# Minibinder substitutions against a U2A'/phosphoprotein 32 family protein

This site posed a mixed chemical problem: aromatic side chains lay exposed among charged ones, so a binder had to cover greasy surfaces without stranding nearby charges away from water. The target was a U2A'/phosphoprotein 32 family A C-terminal domain-containing protein from Protostomia. All structures and binding outcomes here were computed, not measured.

Target sequence: MPCFSLTVYNTEGENENIGHKIDHMTKRQRVMVKLNEALVLARSRATGLENVRKFNCWGSDLTDIRIIRRMTNVQVLSLSVNKISTLSDVSYCKNLEELYIRKNDVRNLNEICYLKSLPKLRILWLADNPCAAEEQYRMTVLKHLPNLQKLDNVRK

Starting minibinder, 89 residues: MKKTKREKKLEVAKDLIGFFQEQYTIFGDEPVTFDSDDIDDFSSYIYKVTKDPYFTKNLYEFLEELKKTPITAEEAEKRLRKKLKELLK

In silico complex, binder last:
Amino acid sequence: MPCFSLTVYNTEGENENIGHKIDHMTKRQRVMVKLNEALVLARSRATGLENVRKFNCWGSDLTDIRIIRRMTNVQVLSLSVNKISTLSDVSYCKNLEELYIRKNDVRNLNEICYLKSLPKLRILWLADNPCAAEEQYRMTVLKHLPNLQKLDNVRK
Amino acid sequence: MKKTKREKKLEVAKDLIGFFQEQYTIFGDEPVTFDSDDIDDFSSYIYKVTKDPYFTKNLYEFLEELKKTPITAEEAEKRLRKKLKELLK
Repeated sequence: MPCFSLTVYNTEGENENIGHKIDHMTKRQRVMVKLNEALVLARSRATGLENVRKFNCWGSDLTDIRIIRRMTNVQVLSLSVNKISTLSDVSYCKNLEELYIRKNDVRNLNEICYLKSLPKLRILWLADNPCAAEEQYRMTVLKHLPNLQKLDNVRK
Repeated sequence: MKKTKREKKLEVAKDLIGFFQEQYTIFGDEPVTFDSDDIDDFSSYIYKVTKDPYFTKNLYEFLEELKKTPITAEEAEKRLRKKLKELLK
């Protein structure tokens, strides 16, 4: 059969659901930008991910930062003006002292719970994320992260 | 909902100022540490948001000039605010 018959896999009952999903995905398909090891090492001028102490990647439309899980000794992460939607990968950076993640796509304030396991975290910039518009945002963050010294450039 | 050209430039201005405020928190009175990769990221972002080649080129040239000499984040922010005021007249 022609490839149209195989492409018509989207027809019938599944076609309506699959066709709608395909159209929806096509219209809403996002550019995924993944932070990779080569980029991290090049920008940090480091010989290995474990040797990176401070890392900056500003304004790069990053969505996937999973590689930072391997940056076990990083102390400063500057990731402002990206499209990061979760803080889960940050929880692996046990030596993190400062997190700059202003103007990203973190929507749920509950994401700060991932930061509770970071005993050295003292500075957080999370402003201009959707979660920062929540009522009682500052009080909630400071309650759950009592070791912070500054939140959004304002001393505790 | 649709942002004006001026509103987009103000958005970019806020984002760039924020970068230097973060740099001040990280480095204090030490010279700023951004390189050609950072300037490329800034320029790409500025153009993507504003679609204004004149605004982008002027900020690119400004950032390249800042890189040439040691300067604190606080002084860099001060100079950036002055440059933005000129460009946003």

The binder presented two helices to the target's strands and loops. Each mutant was compared with its parent, the best design up to that point.

## The two helices around target W58 and R102

D15W in helix 1, with Y45E in helix 2, was predicted to diminish binding greatly. Both original residues had rested against target W58 and V81. Binder D15 had also formed salt bridges with target R102 and K103, and binder Y45 a hydrogen bond with K103. The mutant could not be placed reliably, perhaps because it lost both a compact polar group and an aromatic cover.

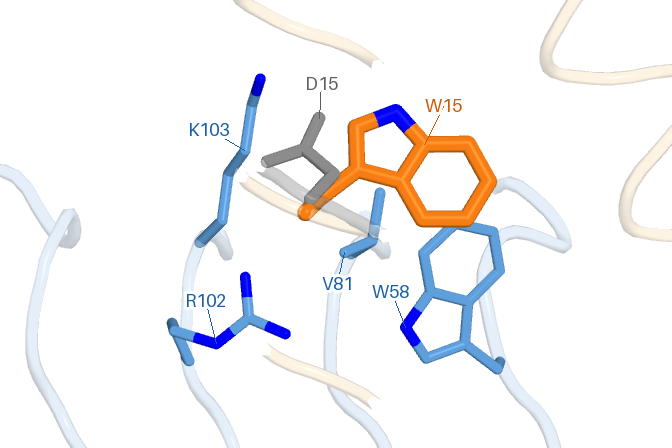
D15W in the parent's pose near target W58, V81, R102 and K103, with the old side chain gray, the new one orange and target residues blue. Each close-up shows one of several predicted models, with close polar atoms joined by dashes; the discussion ignores those that don't recur across predictions.

The mutant carrying E22D, F27I, F42L and K48D ranked far worse, and its position on the target was uncertain. In helix 1, E22 had reached target S80, Y100, R102 and W125, while F27 only grazed target K54. In helix 2, F42 had met target W58 and K48 had paired with target D61. A shorter acid at 22 or charge repulsion at 48 could have contributed.

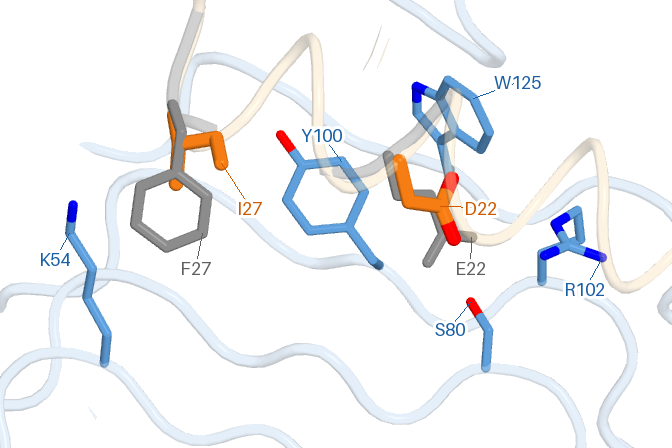
E22D and F27I in the parent's pose, with target K54, S80, Y100, R102 and W125.

Combining D15E and I26E in helix 1 gave a poorer predicted binder. E15 kept the aspartate's contacts but brought its charge close to target D128. E26 found no stable partner where isoleucine had covered target V76 and Y100, and binder Y45 lost its hydrogen bond to target K103. Repulsion and lost hydrophobic contact were both plausible costs.

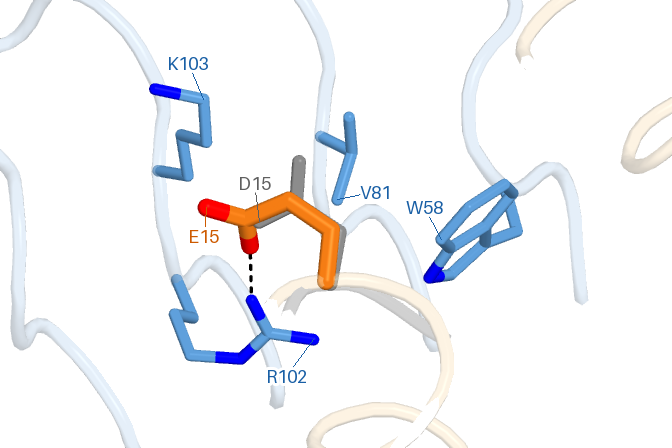
D15E beside target W58, V81, R102 and K103.

G18Q with I26T, also in helix 1, was predicted to impair binding severely. Glycine had scarcely touched target R102 and W125; glutamine lay against both and hydrogen-bonded to R102. The binder shifted, however, and T26 met target K54 instead of V76 and Y100. The added contacts may have come at the expense of the overall fit.

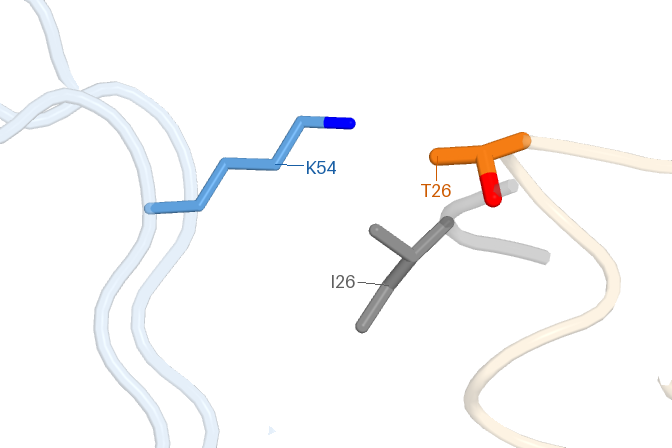
I26T near target K54, with the parent laid onto the new pose.

Together, D15S, E22A, F42L and Y45D were predicted to be highly damaging. They removed both helix 1 acids that had paired with target R102 and both helix 2 rings that had flanked target W58. No dependable binding mode emerged, and the blame could not be divided among them.

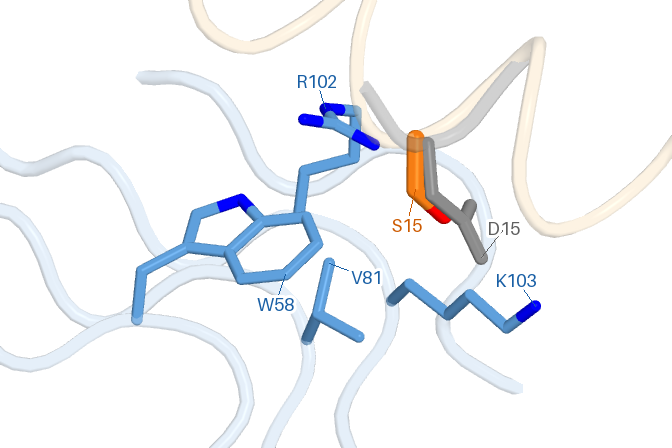
D15S in the parent's pose, with target W58, V81, R102 and K103.

The helix 1 pair L16F and G18M ranked worse. F16 stayed against target W58, as leucine had, and M18 leaned on target R102 and W125. The binder moved and gained hydrogen bonds elsewhere, but its Q21 left target W125, its D15 lost target V81 and a backbone hydrogen bond with R102, and its K14 approached the like-charged R102. Extra bulk probably displaced the helix.

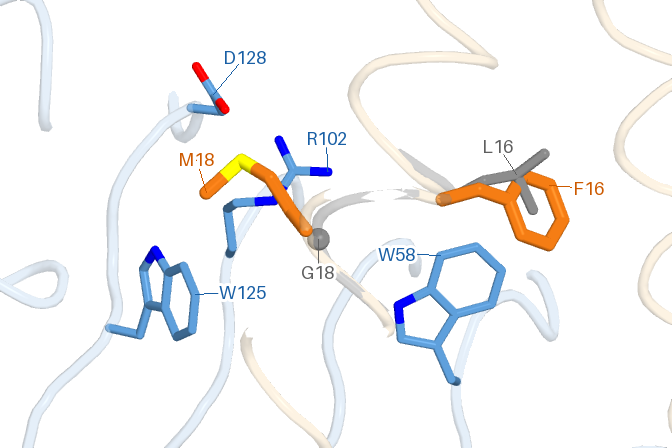
G18M and L16F with target W58, R102, W125 and D128, the parent laid onto the new pose.

## Charged contacts around the aromatic surface

K14Y, D15N and T25E in helix 1, with D41M in helix 2, were predicted to boost binding. Y14 replaced a salt bridge to target D128 with a hydrogen bond. N15 gave up the aspartate's salt bridges but hydrogen-bonded to target R102 and stayed against W58 and V81. E25 kept threonine's contacts with target Y100 and I123 and added a salt bridge to K150. M41 traded a salt bridge with target R43 for contact with W58.

Binder E11 and Y45 lost their polar bonds to target K103. The new charge pair and fuller cover of target W58 may have outweighed the losses, though no substitution was tested alone. This mutant became the parent.

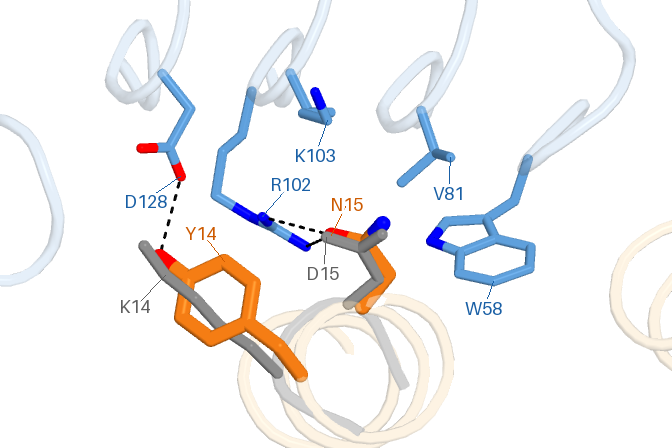
D15N and K14Y with target W58, V81, R102, K103 and D128.

A much poorer predicted binder came from E11F, E25P, F27Y and K48Q, with no trustworthy placement. Binder E11 and F27 had made only glancing contacts, but E25 and K48 had formed salt bridges with target K150 and D61. Both charges were removed, and proline, lacking a backbone NH, may also have distorted helix 1.

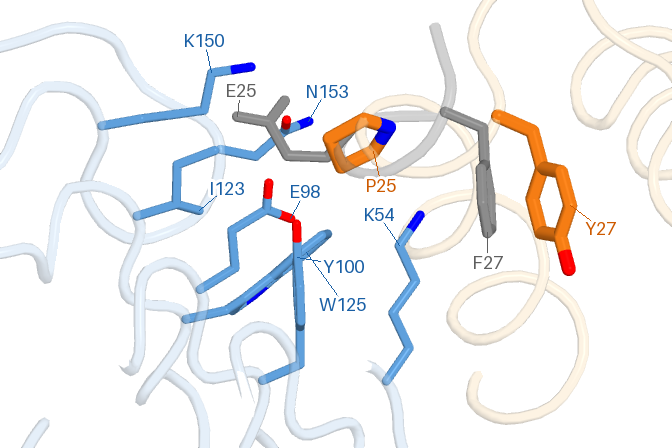
E25P and F27Y near target K54, Y100, I123 and K150.

G18S with K48H was predicted to impair binding. S18 gained a hydrogen bond to target R102, but the binder shifted and its Q21 again left target W125. The shorter, largely neutral H48 merely brushed target R30 and D61, losing lysine's salt bridge. Either change could have loosened the fit.

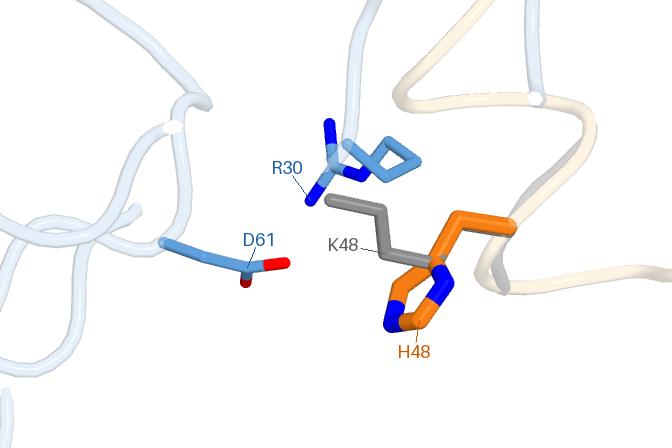
K48H near target R30 and D61, with the parent laid onto the new pose.

E22I and T72S together ranked far worse, leaving the binding mode unresolved. Binder T72 sat in a loop without lasting target contact, so position 22 was the likelier cause. Its glutamate had hydrogen-bonded to target S80 while lying against Y100 and W125, and isoleucine offered no such bond.

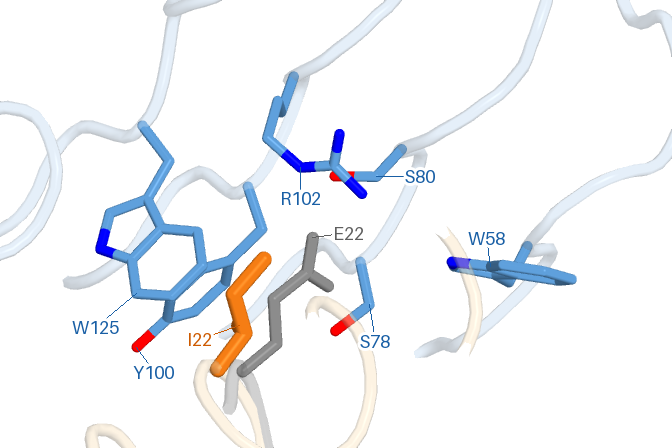
E22I in the parent's pose, with target S80, Y100, R102 and W125.

## Contacts along the target's W58 loop

Y14K, P31K, M41Q and F42Q were predicted to be tolerated, ranking about level with the parent, which was retained. K14 restored the salt bridge to target D128, and loop position 31 stayed out of contact. Q41 left target W58 for G59 and S60, hydrogen-bonding to the G59 backbone. Q42 still touched target W58, and binder D38 gained a hydrogen bond to target N56. New polar bonds may have offset the reduced hydrophobic cover.

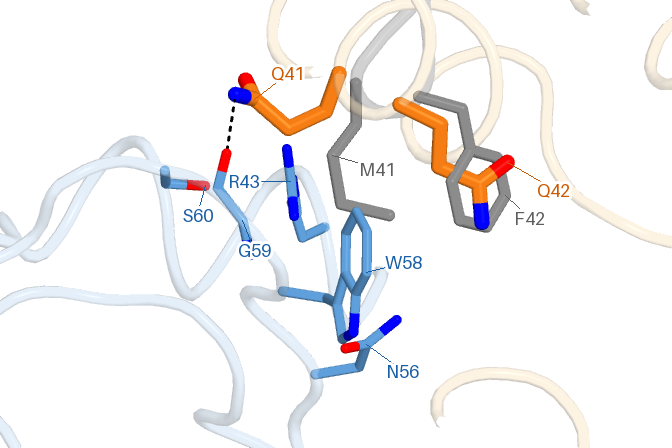
M41Q and F42Q with target N56, W58, G59 and S60.

N15Y plus E22V was predicted to be severely damaging, and the model settled on no clear complex. The parent's hydrogen bonds from these helix 1 positions went to target R102 and S80. Tyrosine was probably too large for the space beside target W58 and V81, while valine could not replace glutamate's polar tip.

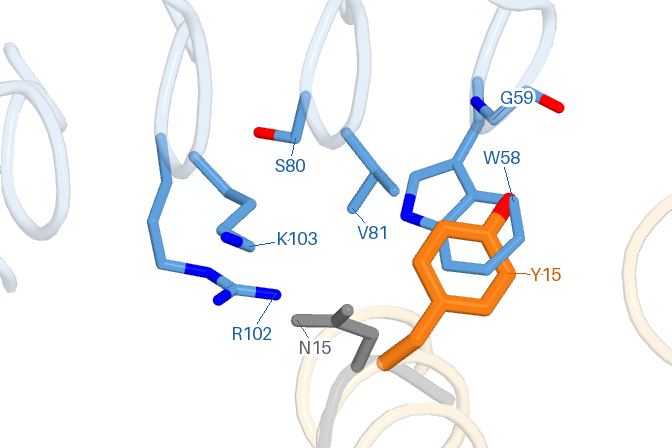
N15Y in the parent's pose, with target W58, V81, R102 and K103.

E11F and F19T, both in helix 1, were predicted to diminish binding sharply. F11 lay against target K103, which glutamate had only skimmed. T19 still touched target W58 and added hydrogen bonds to it and to R102, while binder M41 gained contact with target C57. These gains did not explain the result, although threonine probably covered the tryptophan less well than phenylalanine.

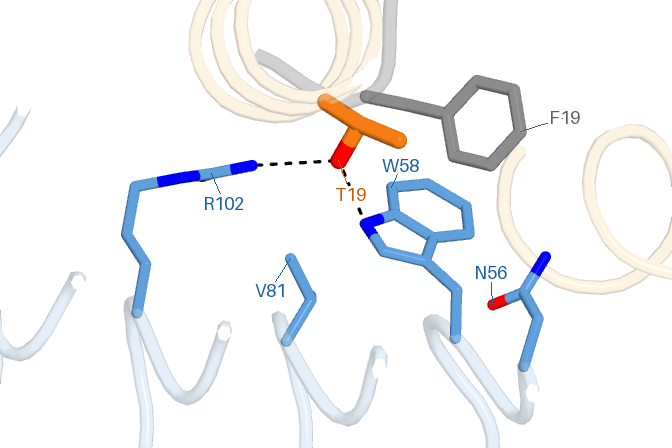
F19T beside target N56, W58, V81 and R102.

The mutant with V32K and K48R was a better predicted binder and became the parent. Loop position 32 made no persistent target contact with either side chain. In helix 2, R48 kept lysine's salt bridge to target D61 and added a hydrogen bond to the G59 backbone. Arginine's broad guanidinium group could serve both partners, making it the likelier contributor, though it was not isolated.

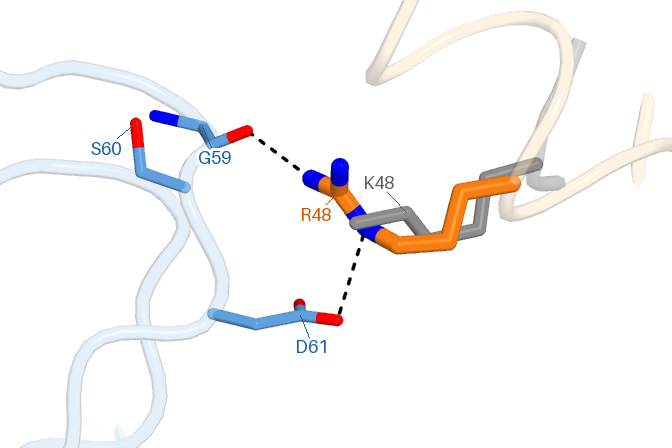
K48R with target G59, S60 and D61.

## The rim and center of the site

Y14M, G18Q, E25V and R48L ranked far worse. M14 lost tyrosine's hold on target D128, and V25 kept target Y100 but lost I123 and K150. L48 left target G59 and D61 for T26. Q18 hydrogen-bonded to target R102, and the binder shifted again. Nonpolar side chains had replaced the partners of three charged target residues, a plausible source of the loss.

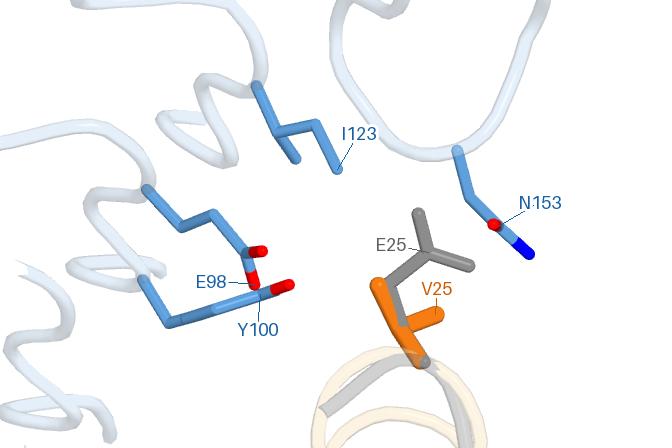
E25V near target E98, Y100, I123 and N153, with the parent laid onto the new pose.

E11D, N15S, L16K and F42I were predicted to impair binding heavily, and no convincing arrangement was found. Binder E11 had been marginal, but N15 had bonded to target R102, and L16 and F42 had both bordered target W58. Serine may have been too short, and lysine placed a charge at a hydrophobic contact.

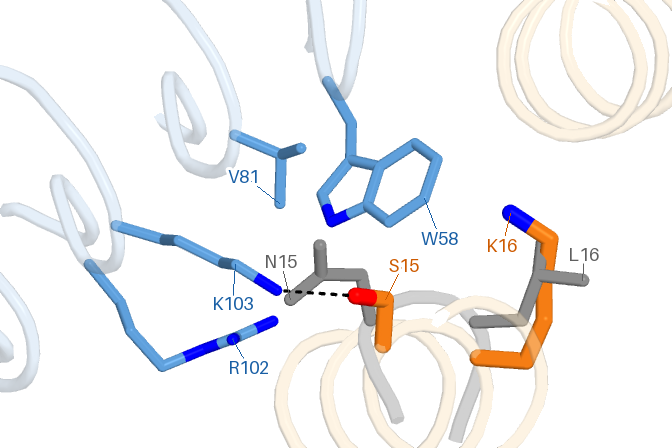
N15S and L16K with target W58, V81, R102 and K103.

## What the target favors

The best design carried K14Y, D15N, T25E, V32K, D41M and K48R. It ranked far better than the start, with a confidently predicted interface that also paired binder loop residue D35 with target R45.

Final sequence: MKKTKREKKLEVAYNLIGFFQEQYEIFGDEPKTFDSDDIDMFSSYIYRVTKDPYFTKNLYEFLEELKKTPITAEEAEKRLRKKLKELLK

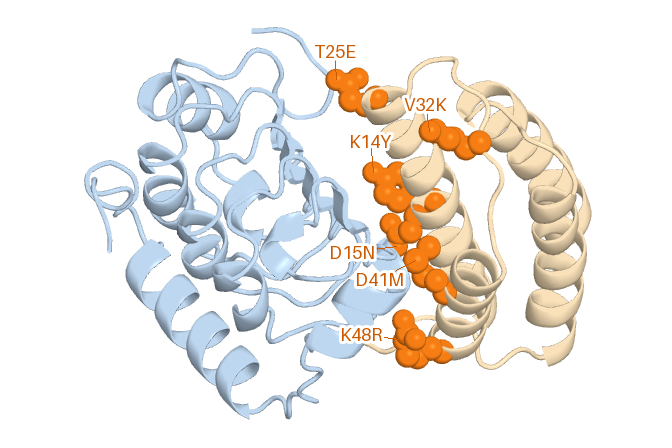
The final complex, target pale blue and binder pale orange, with side chains that differ from the start as orange spheres.

Most substitutions were made in groups, so individual preferences remain inferences. The predictions favored hydrophobic cover of target W58 by binder L16, F19, M41, F42 and Y45, although glutamines at 41 and 42 were tolerated in one mutant. Binder I26 covered target V76 and Y100, and Q21 lay against target W125.

Around this core, they favored polar side chains of suitable reach on the binder: asparagine or aspartate at 15 for target R102, glutamate at 22 for S80, glutamate at 25 for K150, tyrosine or lysine at 14 for D128, and arginine at 48 for D61 and the G59 backbone.

The predictions argued against aromatic residues or serine at binder position 15, polar residues at 26, and loss of the positive charge at 48. Every mutant that replaced binder E22 lacked a reliable placement, and every mutant that enlarged binder G18 shifted and ranked worse, so both were best left unchanged.